Fitting a nanobody to a YolD-like protein

How do you grip a surface where acidic side chains, aromatic rings and exposed backbone sit side by side? Charges and backbone groups need partners to replace the water they lose, while rings need something to lie against. That is the problem posed by this mostly beta-strand site on a YolD-like family protein from Bacillales.

The binder is a 124-residue nanobody, and each trial makes one or more swaps in the best design so far, the incumbent. Every structure and every effect on binding here is computed, not measured.

The target sequence: MAEYVKLLNDLNKDYYRQLKPILDEYQLEEFEDKIHTAMEFASPVMFTVWEDGFDWEYTGMIHRLDPLTKMIHLELENEKGHIIRVKFEDIVGVEVRE

The starting nanobody, numbered sequentially along its chain: QVQLQESGGGLVQAGDSLRLSCAASGRTSDIYRMGWFRQAPGKEREFVAGIKLDGSKTHYADFVKGRFTISRDNVKNTVYLQMNSLKPEDTAVYYCAAKVAETDDGESDYDDYWGQGTQVTVSS

Computed backbone of the complex, before any changes:
Amino acid sequence: MAEYVKLLNDLNKDYYRQLKPILDEYQLEEFEDKIHTAMEFASPVMFTVWEDGFDWEYTGMIHRLDPLTKMIHLELENEKGHIIRVKFEDIVGVEVRE
Amino acid sequence: QVQLQESGGGLVQAGDSLRLSCAASGRTSDIYRMGWFRQAPGKEREFVAGIKLDGSKTHYADFVKGRFTISRDNVKNTVYLQMNSLKPEDTAVYYCAAKVAETDDGESDYDDYWGQGTQVTVSS
Repeated sequence: MAEYVKLLNDLNKDYYRQLKPILDEYQLEEFEDKIHTAMEFASPVMFTVWEDGFDWEYTGMIHRLDPLTKMIHLELENEKGHIIRVKFEDIVGVEVRE
Repeated sequence: QVQLQESGGGLVQAGDSLRLSCAASGRTSDIYRMGWFRQAPGKEREFVAGIKLDGSKTHYADFVKGRFTISRDNVKNTVYLQMNSLKPEDTAVYYCAAKVAETDDGESDYDDYWGQGTQVTVSS
């Protein structure tokens, strides 16, 4: 147990809760489909974003996609006029709200 | 732009409690998430706790184990960290951080904003 704890201390921030999920090609394609669907129907979307070693959920309307910077500009639903920028590579979940 | 000022640090004994405060000023209506980080000598800065300012989510690092509670007062634009059952390994400089949304021209870089830090020292 102590040896396991020492190993975890060396890897802790990268291995346990702070380890970023690995997405496969199918999941990335699904995210892109959901993003395009939300934009087409002007539907609210919830993104799960990996920041600071944890999942953070942001819900709102996609304001625009920026392919040059690979960012999504999301207008938060509970803070009108507040647009956050989310890196596409940080997205680990997408749910379109019906 | 946002300015953050921490307060409430100090020297305490193991088992004691402290409450840290982080007062935000400036364009505080643009803040959407705040949090606490800490850095002990010779170690990397590590996440302690975070809160979305709409109240919908909080996260705590595993080492907190229910001892710390993050909370906010949106009227005062202040975030608190209630630290109970302090241990010597909690000794560190504690930093407040804020994430700020874009509301205007979008030409300003909206980065994380950091306070100067407040020292917490827990003696055995």

We begin with K99R and Y110E in the binder's CDR3. K99 only grazes target E51 and D52, and Y110 has no consistent contact. Is this variant predicted to be a poorer binder than the start? No, a better one, and it becomes the incumbent.

R99 rests against E51 and forms salt bridges with both acids, while E110 just brushes target R85. Elsewhere, binder E102 settles against target I83, binder D109 and D111 engage R85, and binder Y32 leaves target L76. Arginine's broad charged tip may reach the acids better than lysine does, but neither swap can take the credit alone.

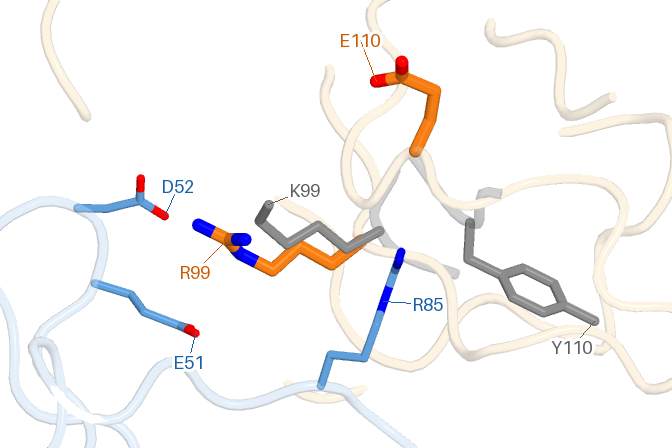
K99R and Y110E near target E51, D52 and R85, with old side chains gray, new ones orange and target residues blue. Throughout, dashed lines are the polar contacts of just the one model drawn; the text follows the consensus of the predictions, so the two can differ.

A101 in CDR3 lies against target H82. Does A101M make the nanobody bind better? No, predicted binding is far worse. The variant cannot be placed reliably, so there are no new contacts to read, but methionine may be too long for the space.

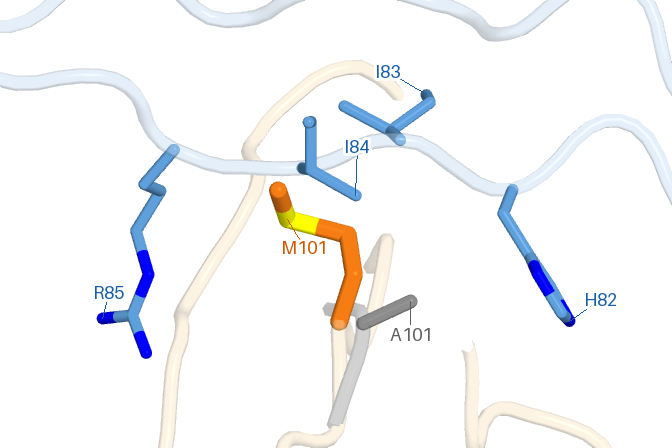
A101M laid onto the earlier pose, by target H82, I83, I84 and R85.

Y32K replaces a CDR1 ring that rests on target Y58 and I84. Stronger binder, weaker binder or no change? Much weaker, says the prediction, with no dependable pose. A flexible, charged chain is probably a poor match for that nonpolar patch.

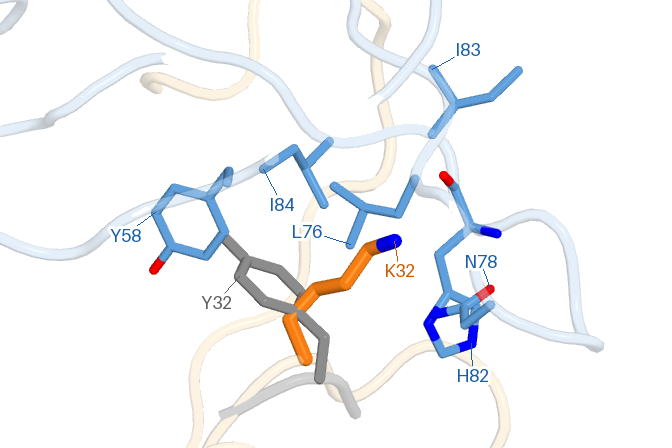
Y32K laid onto the earlier pose, by target Y58, L76 and I84.

A101Y puts a ring where the binder's alanine meets target H82. What is the expected affinity change? A large decrease. The binding geometry is again uncertain, and together with methionine this suggests there is little room here.

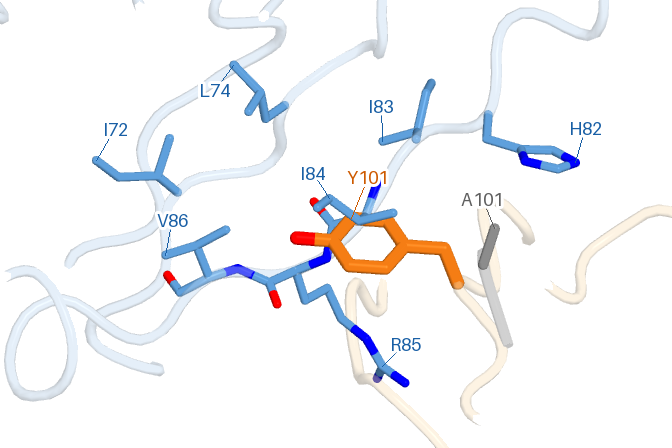
A101Y laid onto the earlier pose, near target H82, I83, I84 and R85.

In CDR2, K57Q replaces a lysine that leans on target W56. Is it a predicted upgrade? Yes, and it joins the incumbent. Q57 keeps the W56 contact and hydrogen bonds to the backbone of target D55 and E57, although binder D109 loses its packing and salt bridge with target R85. An amide can both donate and accept hydrogen bonds, which likely suits this exposed strand.

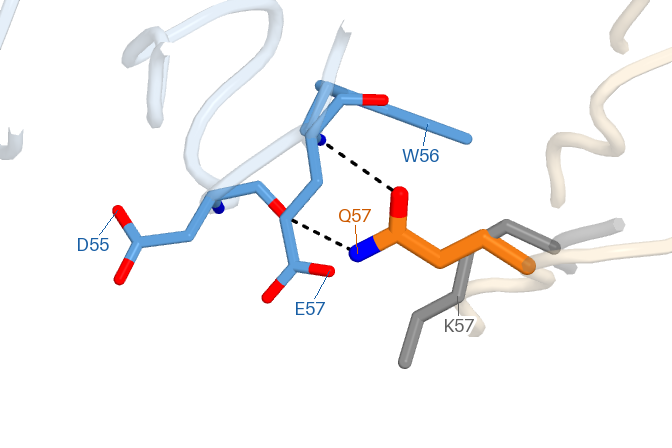
K57Q beside target D55, W56 and E57.

R33 in CDR1 forms salt bridges with target E51 and D52, lies against W56 and hydrogen bonds to Y58. Is R33M a poorer binder? Yes, far poorer as modelled, with no trustworthy placement. Methionine keeps some length but presumably cannot stand in for the polar interactions.

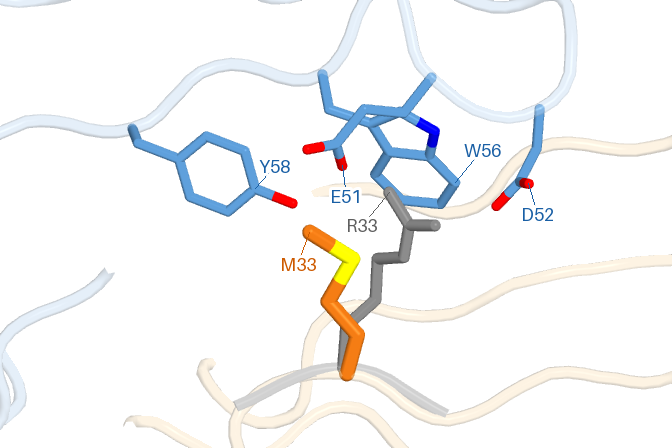
R33M laid onto the earlier pose, by target E51, D52, W56 and Y58.

G50D adds an acid in CDR2, where glycine scarcely reaches target W56. Does binding improve? No, it is predicted to fall sharply. No clear pose emerges, perhaps because a carboxylate is costly to squeeze in beside the tryptophan.

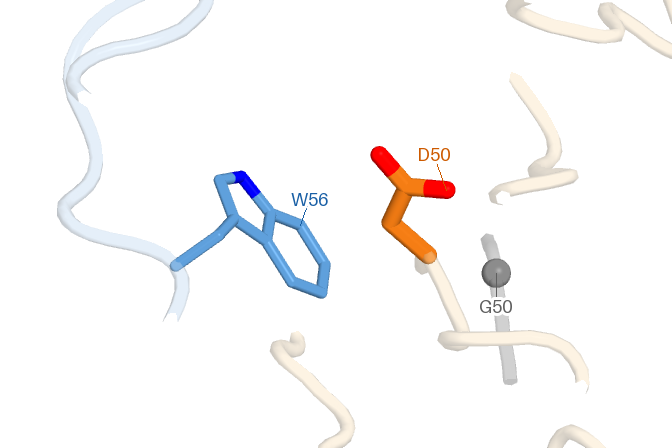
G50D beside target W56.

R33N shortens the binder arginine that contacts target E51, D52, W56 and Y58. Does that count as stronger, weaker or unchanged? Far weaker in the prediction, and the pose is unresolved. Asparagine can hydrogen bond, but probably lacks the reach and charge needed here.

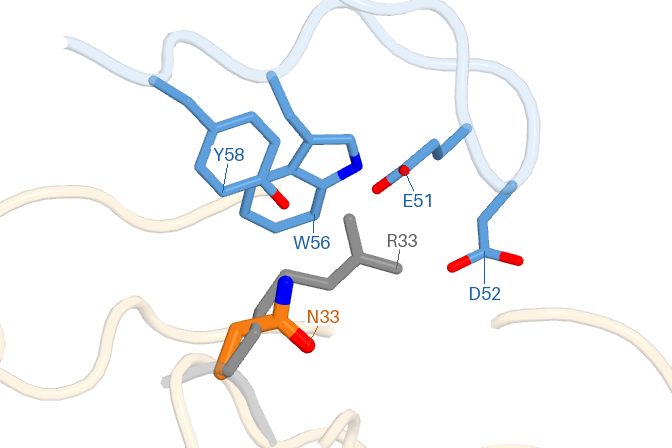
R33N laid onto the earlier pose, by target E51, D52, W56 and Y58.

Y32H changes the binder tyrosine, which in the current incumbent touches target L76 as well as Y58 and I84. What should we expect for affinity? A steep computed drop. With no settled structure to inspect, one guess is that histidine's ring is too small and polar for this patch.

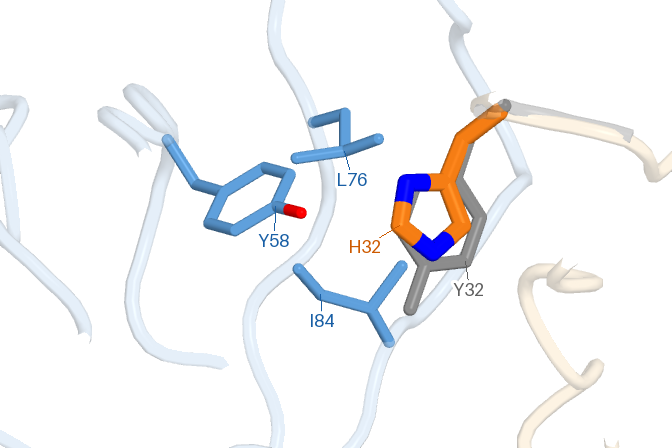
Y32H laid onto the earlier pose, by target Y58, L76 and I84.

Y32Q trades that same ring, on target Y58, L76 and I84, for an amide. Is this an upgrade? No, it is a large predicted downgrade, with no reliable pose. As with lysine and histidine, lost nonpolar surface is the likely cost.

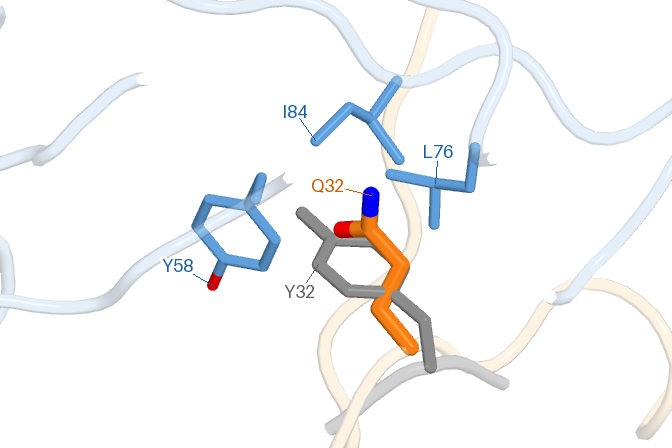
Y32Q laid onto the earlier pose, by target Y58, L76 and I84.

D104S removes a CDR3 acid that only skims target I83. Is the variant a poorer binder? No, it is predicted to be about equivalent, and the incumbent keeps D104. Serine finds no lasting contact, suggesting that this position contributes little.

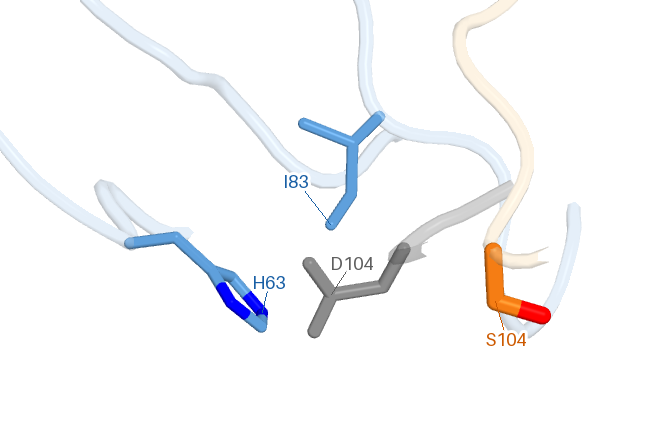
D104S near target H63 and I83.

K52Y and R99V come together. K52 in CDR2 lies across target W56 and Y58 and hydrogen bonds to the E57 backbone, while binder R99 now pairs with target E51. Do the swaps help binding? No, modelled binding is much worse, and the nanobody has no firm placement. Added bulk at 52, lost charge at 99 or both could be responsible.

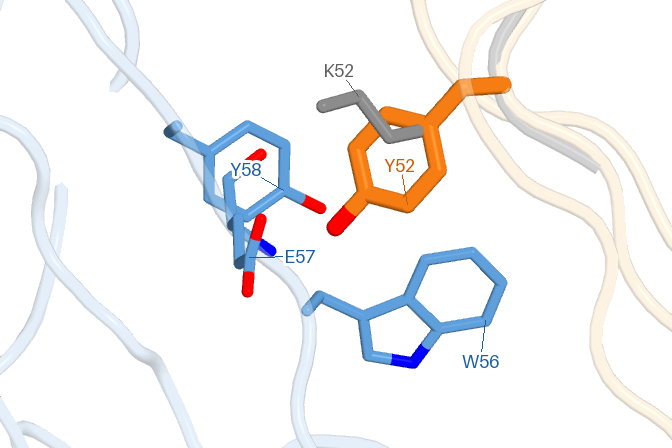
K52Y laid onto the earlier pose, by target W56, E57 and Y58.

K52L replaces the same lysine, alongside D30R in CDR1, where aspartate makes a glancing contact with target H82. Stronger, weaker or no change? Essentially no predicted change, so neither swap is kept.

L52 still covers target W56 and Y58 but lacks the backbone hydrogen bond, while R30 gains one to the backbone of target G81. Binder Q57 loses its bond to target D55 and its contact with W56. The gains and losses may simply cancel.

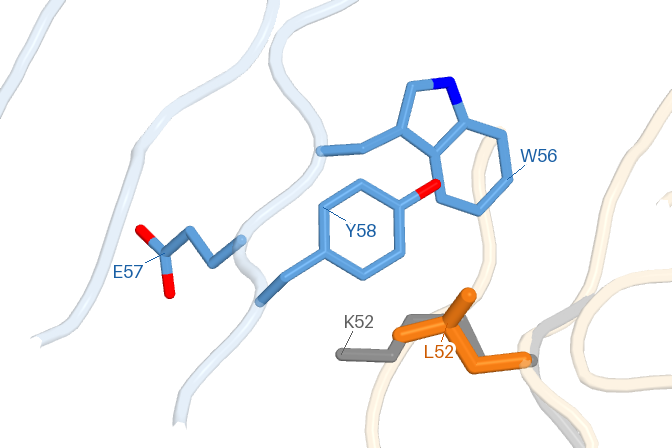
K52L beside target W56, E57 and Y58.

Q57A trims the binder glutamine that touches target W56 and bonds to the D55 and E57 backbone. What is the expected effect on affinity? A large decrease. The pose becomes uncertain, plausibly because a methyl group offers neither glutamine's hydrogen bonds nor the reach it shares with lysine.

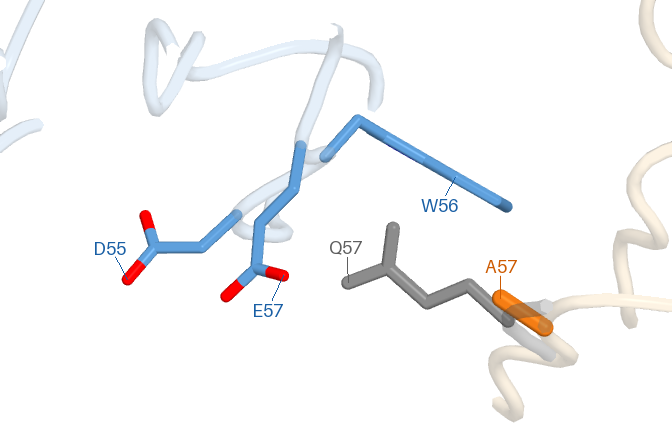
Q57A laid onto the earlier pose, by target D55, W56 and E57.

Y32V and R99H change both the binder ring on target Y58, L76 and I84 and the arginine paired with target E51. Is the pair an upgrade? No, it is a severe computed downgrade, without a credible pose. Valine covers less surface and histidine is mostly uncharged, so either could be at fault.

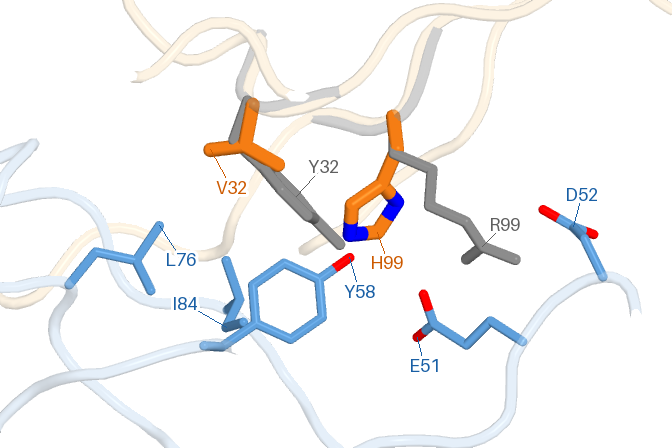
Y32V and R99H laid onto the earlier pose, by target E51, D52, Y58, L76 and I84.

R33Q puts glutamine where the binder's arginine meets target E51, D52, W56 and Y58. Does that make a poorer binder? Yes, a far poorer one by prediction, with no well-defined complex. Like methionine and asparagine, glutamine is neutral, which points to the salt bridges as important.

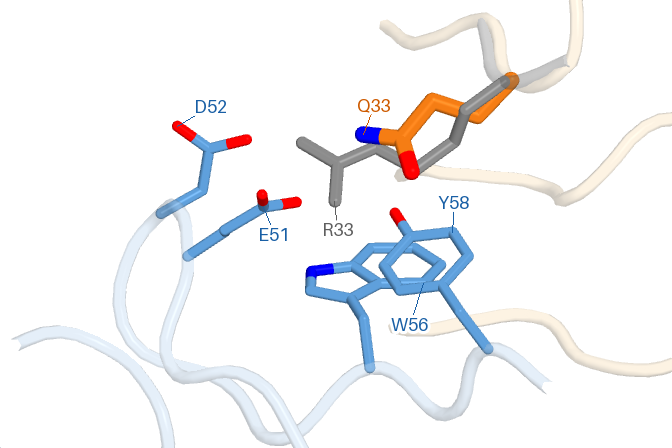
R33Q laid onto the earlier pose, by target E51, D52, W56 and Y58.

G50L and Q57H both alter CDR2, where G50 grazes target W56 and Q57 holds that ring and its neighboring backbone. Does binding go up? No, it is computed to go far down, and no convincing pose remains. Leucine may crowd the tryptophan, or histidine may miss the backbone bonds; this trial cannot separate them.

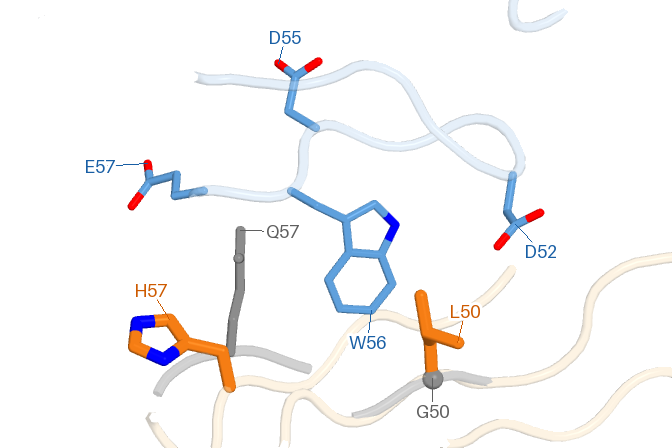
G50L and Q57H laid onto the earlier pose, by target D52, D55, W56 and E57.

E102I changes a CDR3 residue that bonds backbone to backbone with target I83. Is the result stronger, weaker or unchanged? Stronger in the prediction, and the swap is kept. I102 preserves that hydrogen bond and nestles against target I83 and R85. Isoleucine favors strand geometry and adds nonpolar surface, and both may help.

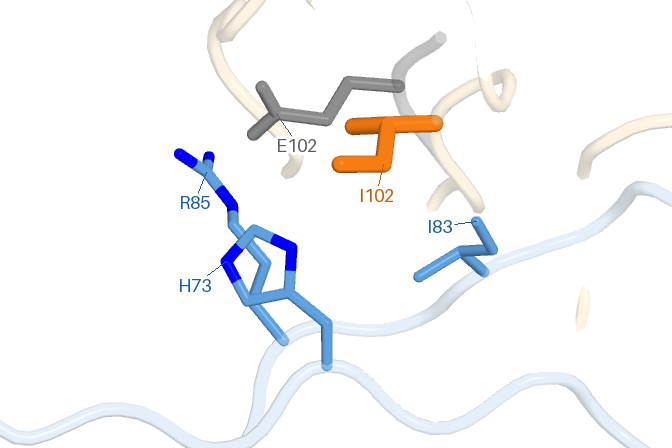
E102I near target H73, I83 and R85.

The best design overall carries K57Q, K99R, E102I and Y110E. It is predicted to bind far better than the start, with a confidently modelled interface.

Its sequence: QVQLQESGGGLVQAGDSLRLSCAASGRTSDIYRMGWFRQAPGKEREFVAGIKLDGSQTHYADFVKGRFTISRDNVKNTVYLQMNSLKPEDTAVYYCAARVAITDDGESDEDDYWGQGTQVTVSS

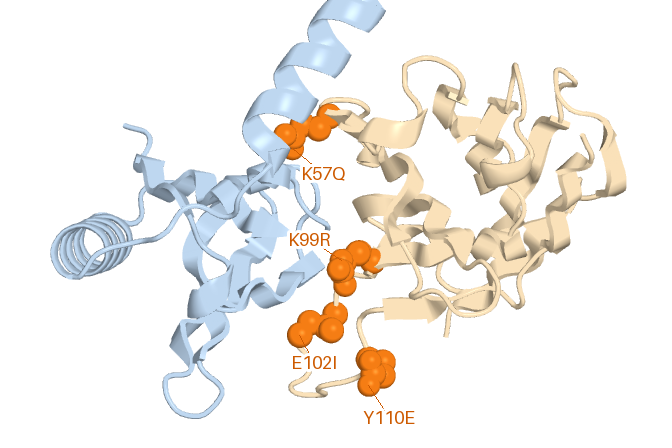
The final complex, with the target pale blue, the binder pale orange and side chains that differ from the start as orange spheres.

So what does this target want? The predictions favor positive charge facing its E51 and D52, supplied by binder R33 and R99, though R99 is never tested alone. They favor tyrosine at binder position 32 over target Y58, L76 and I84, glutamine at 57 along the backbone flanking target W56, and isoleucine at 102 against target I83 and R85. Binder F47, K52 and H59 also surround W56, F37 meets target D52, and D111 pairs with R85. Of those, only 52 is varied, and leucine is tolerated there alongside D30R.

The predictions argue against neutral residues at binder position 33, smaller or more polar ones at 32, and cutting 57 back to alanine. They also favor leaving A101 and G50 small, since the target appears to allow little room at either.